Mutations in an antibody Fv modelled against a molybdopterin synthase subunit

The target was the molybdopterin synthase sulfur carrier subunit from a Chthoniobacterales bacterium, possibly a single domain of it: MKVQLFSQLKEIVGASELTLDLPEGTPVAQLLARLYRDFPALAQWDRNLLVGVGVDFVGRDHLLRTDDQIAIMPPVQGG

The starting Fv, numbered sequentially along each chain (H: heavy, L: light; target residues unprefixed): VH: QVQLQESGPGLVEPSGTLSLTCAVSGGSISRYNYWTWVRQTPGTGLEWIGEINSGGSTNYNPSLKSRVTISVDKSKNQFSLKLSSVIAADTAAYYCARYDSRTASFDYWGQGTLVTVSS VL: DIQMTQSPSSLSASVGDRVSITCRASQNIYFGPNWYQQKPGKAPKLLINAANNLQSGVPSRVSGSGSGTDFTLTISSLQSEDFATYYCQQAYYDTLTFGQGTKVEIK

Here is the predicted structure of the unmutated complex.
Amino acid sequence: MKVQLFSQLKEIVGASELTLDLPEGTPVAQLLARLYRDFPALAQWDRNLLVGVGVDFVGRDHLLRTDDQIAIMPPVQGG
Amino acid sequence: QVQLQESGPGLVEPSGTLSLTCAVSGGSISRYNYWTWVRQTPGTGLEWIGEINSGGSTNYNPSLKSRVTISVDKSKNQFSLKLSSVIAADTAAYYCARYDSRTASFDYWGQGTLVTVSS
Amino acid sequence: DIQMTQSPSSLSASVGDRVSITCRASQNIYFGPNWYQQKPGKAPKLLINAANNLQSGVPSRVSGSGSGTDFTLTISSLQSEDFATYYCQQAYYDTLTFGQGTKVEIK
């Protein structure tokens, strides 16, 4: 799965994109747990991380597909 | 559009369990938001109790963590609070609220319900 | 836990007055506090998120400013509907915390 990282999250990860070997149907919560294991500084952002799939923000129980356009974003300022 | 409404008993005996439900309408509880309980007293002001996301992950105020359970029922579009072993200091107005992770703020609140702990 | 300290605890003012309420965080809260207005018997209402972002439907006389640990809510010309209690609240750290409130009363 390809995961795009935005804003200050790129500095934490050291990249704008990651490729993760996660199976079809992985919940967003499990994707995030893998990221927090690899990048512990992301864990402090947990409540404030938004996960986008295509043009939609999704919940932690959302099941991912291997071809999803996945984005992880911090809070949006200014409305 | 989103509306939240608390329900549950307004009176709880000492050592009992405070149990409240928040019904969500005009929006799905399965979204990216956190669903939150906050309480208020004249003496302590606003106090965050804890939160739950649609995946069932919870965060609790450390001062209450040993007594708090927050749960979600996605099929009913509801979330709930249980606070065990209540004492007089737990007398408060209890609010449910939506935490919008996009703005990092509580954008919708229930109207609140007073819960009194008395013998 | 991060303490949010508001000043003053209360103030008396007249319609047309400029009022300012301060909120100090015990540590840097990065994207700034939220500000809520609460009237008796009602739930808090979000006015401002992230220090200075005015919510839809909130009049432009209400503004927020500050950075780091020191923040201010300002009402430039107080109206009758502005008599209420105001709370700041940080959302960066794990435990969400509110200021103790500032009651704005009619003089």

All structures and outcomes here were computed, and none was checked by experiment.

The first candidate, H:S101T in CDR-H3, was predicted to be deleterious. The serine had hydrogen-bonded to the backbone of R47 and rested against L50. Threonine keeps the hydroxyl and adds a methyl group, but the model could not place this variant reliably, so the cause remained unclear.

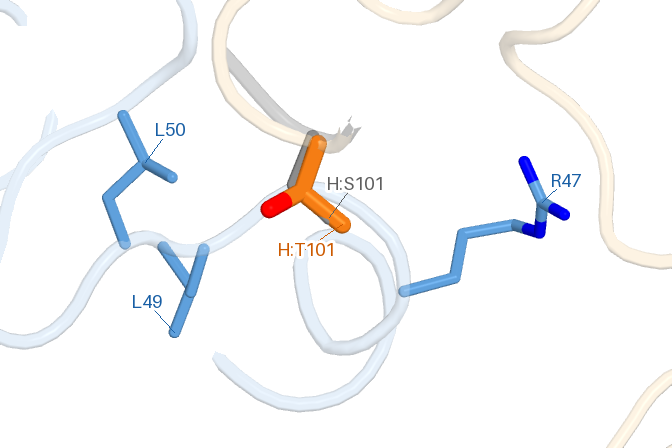
H:S101T is shown with R47, L49 and L50, the old side chain in gray, the new in orange and target residues in blue. These views use one predicted model apiece and draw its polar contacts as dashes; the text follows the consensus of the predictions, so the two can differ.

With L:L96I in CDR-L3, computed binding went up. Both isomers lay against R47, and the backbone of L:A91 gained a hydrogen bond to that arginine. The earlier branch point of isoleucine may have helped the loop settle around it. This candidate became the current lead.

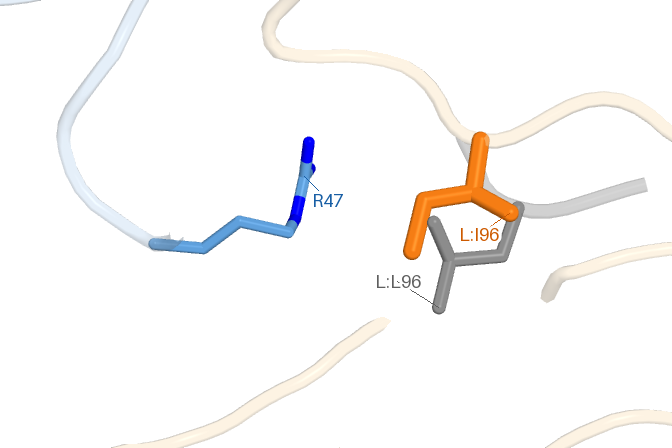
L:L96I is shown with R47.

H:A104Q in CDR-H3 came out far behind in the prediction. The alanine had sat against P75, and the glutamine variant gave no dependable binding geometry. A site that suits a methyl group may lack room for a long polar side chain.

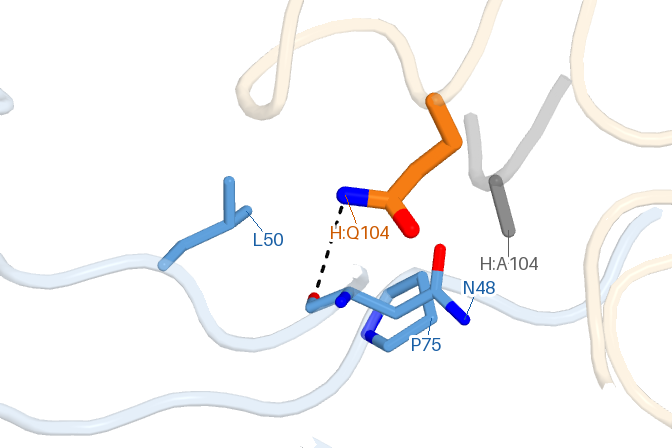
H:A104Q is shown with N48, L50 and P75.

H:Y34W in CDR-H1 was predicted to be beneficial. In the current lead, the tyrosine had hydrogen-bonded to D46 and R60 while lying against D46 and R47. Tryptophan gave up those bonds, kept the packing and bonded to the R47 backbone. A broad ring with an NH donor apparently suited this surface better, and the mutation was kept.

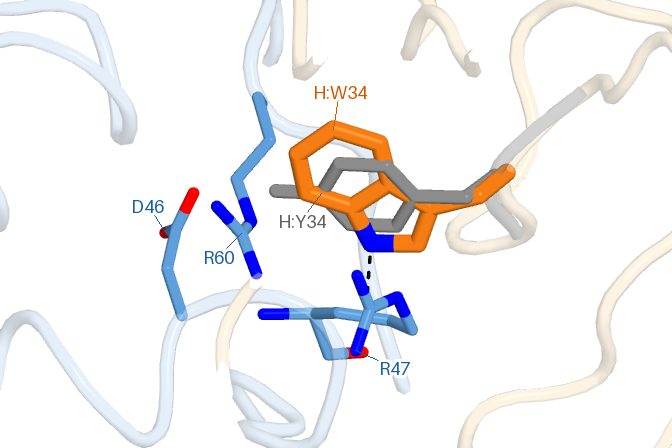
H:Y34W is shown with D46, R47 and R60.

Predicted binding was stronger with H:T103L in CDR-H3, which was also carried forward. Neither threonine nor leucine made lasting contact with the target, so the contacts did not explain the gain. An effect on the loop's own conformation was one possibility.

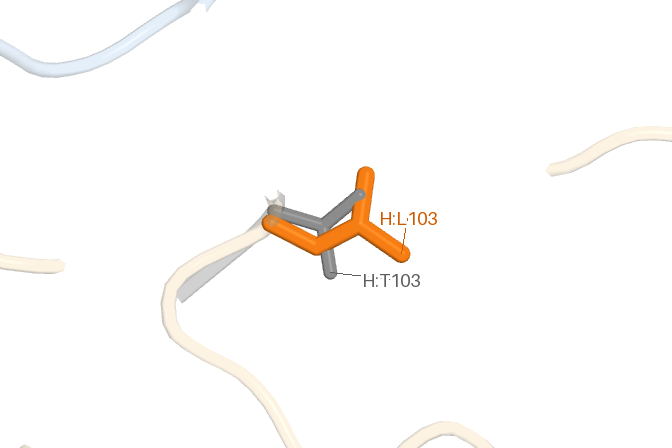
H:T103L is shown with no target residue near enough to draw.

L:T95P in CDR-L3 made computed binding fall sharply. The threonine had only grazed R47, yet the proline variant could not be positioned with confidence. Proline restricts the backbone and removes its NH, which may have distorted a loop that bound R47 through main-chain atoms.

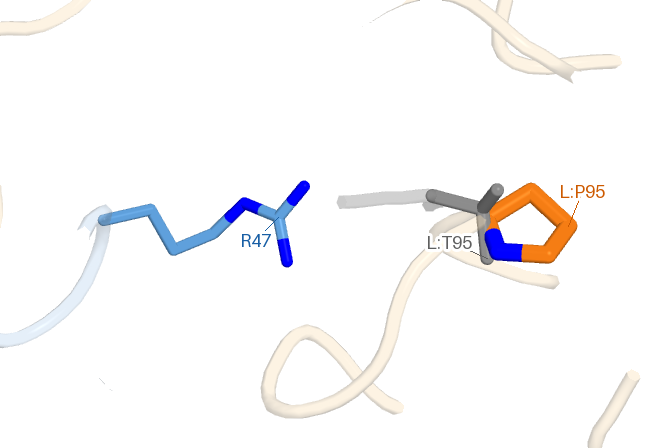
L:T95P is shown with R47.

L:A91W, in the same loop, was predicted to be strongly deleterious. The alanine backbone had hydrogen-bonded to R47 and N48, and no reliable complex emerged with tryptophan. Such bonds require a close approach, which the bulky ring probably obstructed.

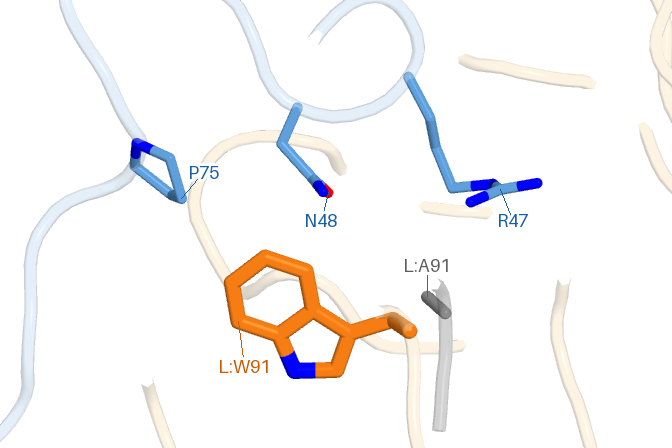
L:A91W is shown with R47, N48 and P75.

A candidate combining H:W34D in CDR-H1 with L:T95Q in CDR-L3 came out far behind in the prediction. Aspartate might seem a natural partner for R47, but it scarcely reached it, losing the ring's packing and hydrogen bond. Contacts from H:N53 to R60 and H:S54 to D61 also disappeared. The glutamine, like the threonine, only brushed R47. Losing the ring was the likelier cause, though neither mutation was tried alone.

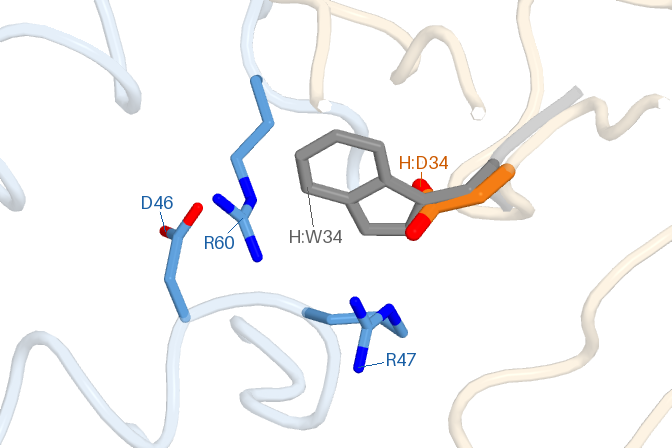
H:W34D is shown with D46, R47 and R60.

Predicted binding was weaker with H:S101L in CDR-H3. Leucine rested against N48 and L50 but lacked the hydroxyl that had bonded to the R47 backbone. The L:Y93 backbone gained a bond to N48, while H:Y99 lost its bond to N48 and L:A91 those to R47 and N48. Added nonpolar contact seemed a poor exchange for this polar network.

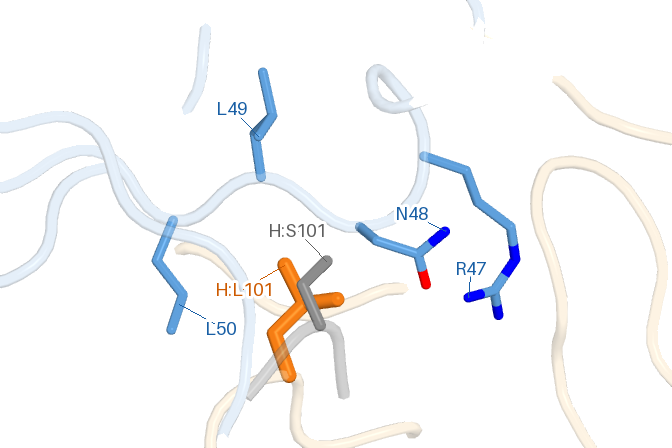
H:S101L is shown with R47, N48, L49 and L50.

The next candidate carried H:R31S in CDR-H1, H:S101T in CDR-H3 and L:A91S in CDR-L3, and it came out ahead in the prediction. H:S31 remained marginal to G59, and L:S91 preserved the backbone bonds to R47 and N48. H:T101 kept the serine's interactions and added contact with N48. Elsewhere, H:S30 gained a hydrogen bond to D61 and L:F31 met Q77. No single mutation could be credited, and since H:S101T alone had been unfavorable in the starting Fv, its effect may depend on its surroundings. All three entered the current lead.

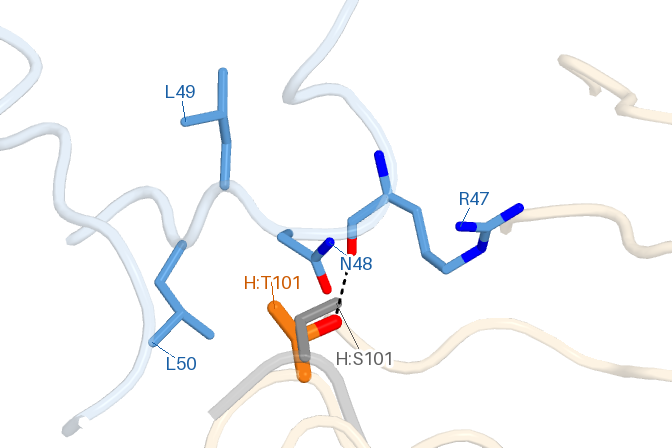
H:S101T is shown with R47, N48, L49 and L50.

When H:T101L in CDR-H3 was combined with L:Y93H and L:I96D in CDR-L3, computed binding went down. The aspartate replaced nonpolar contact with R47 by a salt bridge, and the histidine stayed peripheral, but leucine again forfeited the bond to the R47 backbone. H:W34 lost contact with D46, H:R102 with L50, and L:D94 its backbone bond to R47. The new charge pair did not offset the combined changes.

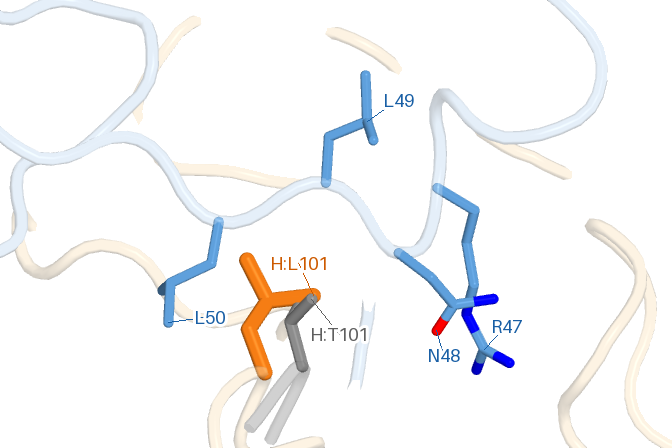
H:T101L is shown with R47, N48, L49 and L50.

H:S54K in CDR-H2 gave much weaker predicted binding. The serine had hydrogen-bonded to D61 and the R60 backbone, whereas the lysine variant found no trustworthy placement. Although lysine complements the charge of D61, it was probably too long to reproduce these short-range bonds.

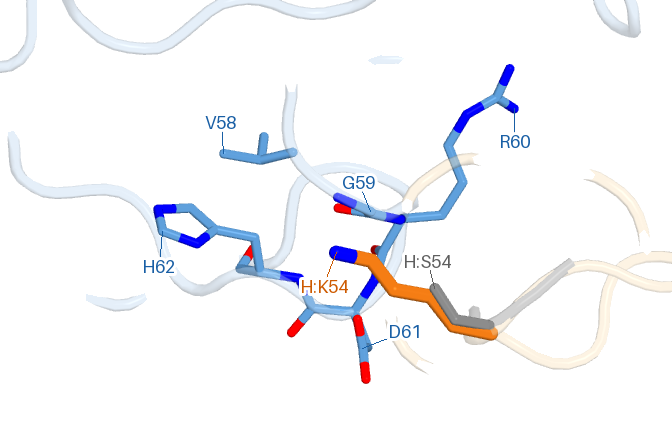
H:S54K is shown on the earlier design's pose, with V58, G59, R60, D61 and H62.

H:S31G in CDR-H1 was predicted to be neutral and was not adopted. Serine had skimmed G59, and glycine skimmed V58 through R60. Hydrogen bonds from H:S30 to D61 and H:S54 to the R60 backbone vanished, as did the contact of L:F31 with Q77, suggesting that these were individually dispensable.

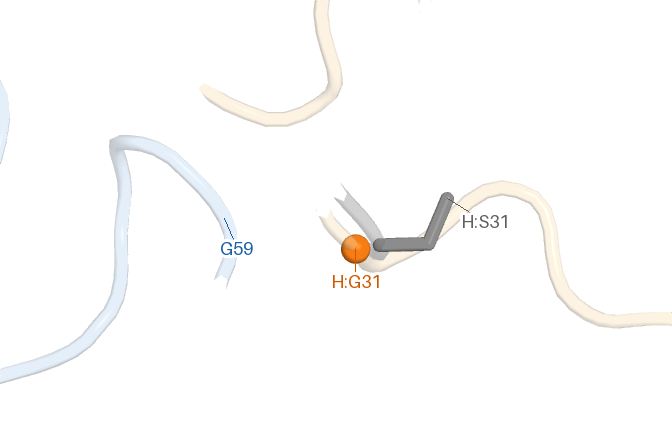
H:S31G is shown with G59.

L:D94E in CDR-L3 left computed binding essentially unchanged, and the current lead stood. Both residues bonded to R47 through their backbone, which plausibly explained why the length of the acidic side chain mattered little.

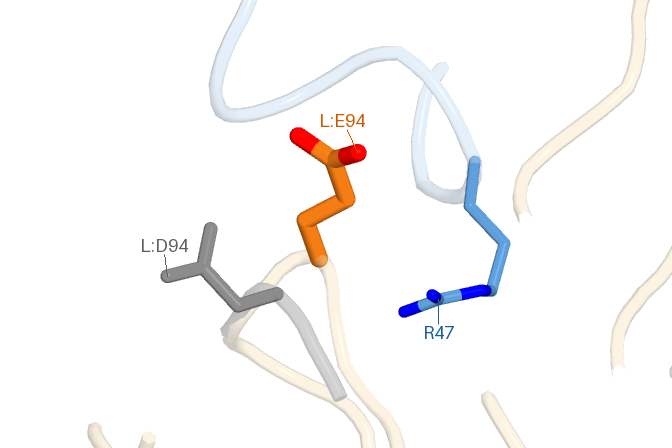
L:D94E is shown with R47.

Together, L:G32N in CDR-L1 and L:Y92W in CDR-L3 were predicted to be beneficial. The glycine had made no persistent contact, while asparagine formed a backbone hydrogen bond with Q77. The tyrosine had just grazed N48, while the larger tryptophan lay against helical residues Q44 and W45. Either extension of the interface could have supplied the gain, and both were kept.

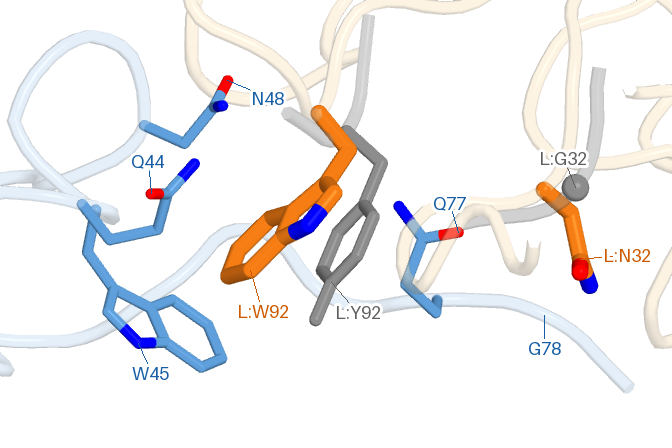
L:Y92W and L:G32N are shown with Q44, W45, N48, Q77 and G78.

Pairing H:A104L in CDR-H3 with L:T95E in CDR-L3 drove computed binding far down. The alanine had contacted P75 and the threonine had brushed R47, but the new complex was too uncertain to interpret. Crowding near P75 would fit the earlier glutamine result, although the glutamate could also have contributed.

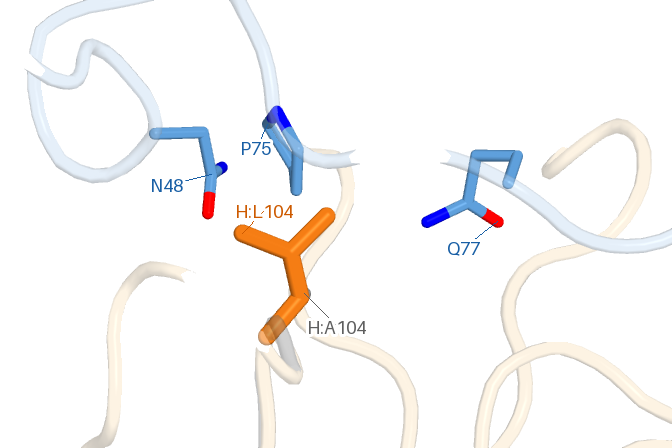
H:A104L is shown on the earlier design's pose, with N48, P75 and Q77.

H:Y32V in CDR-H1 was predicted to be highly deleterious. The tyrosine had covered L50 and F57, whereas valine touched F57 and V58 and no longer reached L50. H:S54 lost its bond to the R60 backbone, and L:F31 and L:N32 lost their hold on Q77. The ring probably both covered this hydrophobic patch and helped orient the Fv.

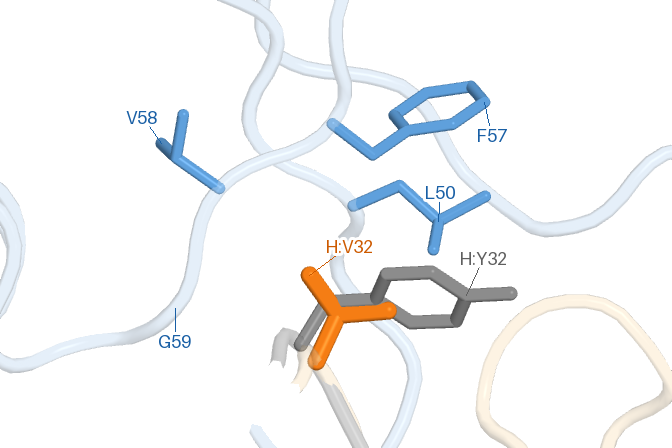
H:Y32V is shown with L50, F57, V58 and G59.

The best design overall carried H:R31S, H:Y34W, H:S101T, H:T103L, L:G32N, L:A91S, L:Y92W and L:L96I. Its interface was modelled with confidence, and its predicted binding was far stronger than that of the starting Fv.

Its sequence was: VH: QVQLQESGPGLVEPSGTLSLTCAVSGGSISSYNWWTWVRQTPGTGLEWIGEINSGGSTNYNPSLKSRVTISVDKSKNQFSLKLSSVIAADTAAYYCARYDTRLASFDYWGQGTLVTVSS VL: DIQMTQSPSSLSASVGDRVSITCRASQNIYFNPNWYQQKPGKAPKLLINAANNLQSGVPSRVSGSGSGTDFTLTISSLQSEDFATYYCQQSWYDTITFGQGTKVEIK

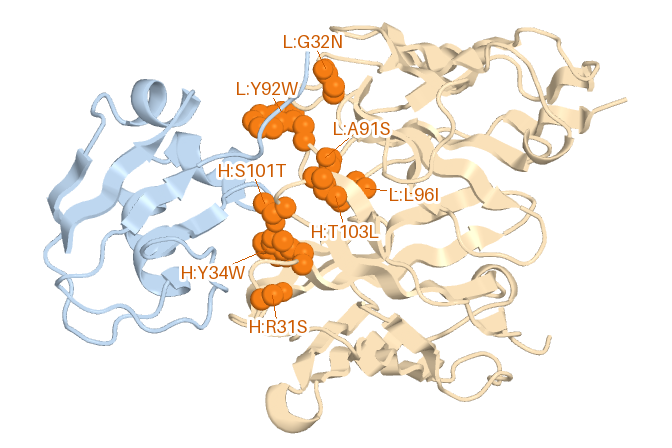
The final complex is shown with the target in pale blue, the binder in pale orange and side chains that differ from the start as orange spheres.

The predictions favor a binder that encloses R47 and N48. Around R47 they favor tryptophan at H:34, isoleucine at L:96, a small hydroxyl-bearing residue at H:101 and a CDR-L3 backbone free to make hydrogen bonds, supported by the unvaried H:E51 salt bridge and H:Y99. The L50 and F57 patch suits an aromatic ring at H:32, with H:R102 alongside. Near R60 and D61, serine is favored at H:54, with framework H:K74 supplying the charge partner. Small residues suit H:104, facing P75, and L:91. The pairing of L:W92 and L:N32 extends the contact to Q44, W45 and Q77, and leucine is preferred at H:103 without direct contact. The predictions argue against bulk at the close-fitting sites, proline at L:95, shrinking the CDR-H1 aromatics, and giving up packing or hydrogen bonds merely to introduce a complementary charge.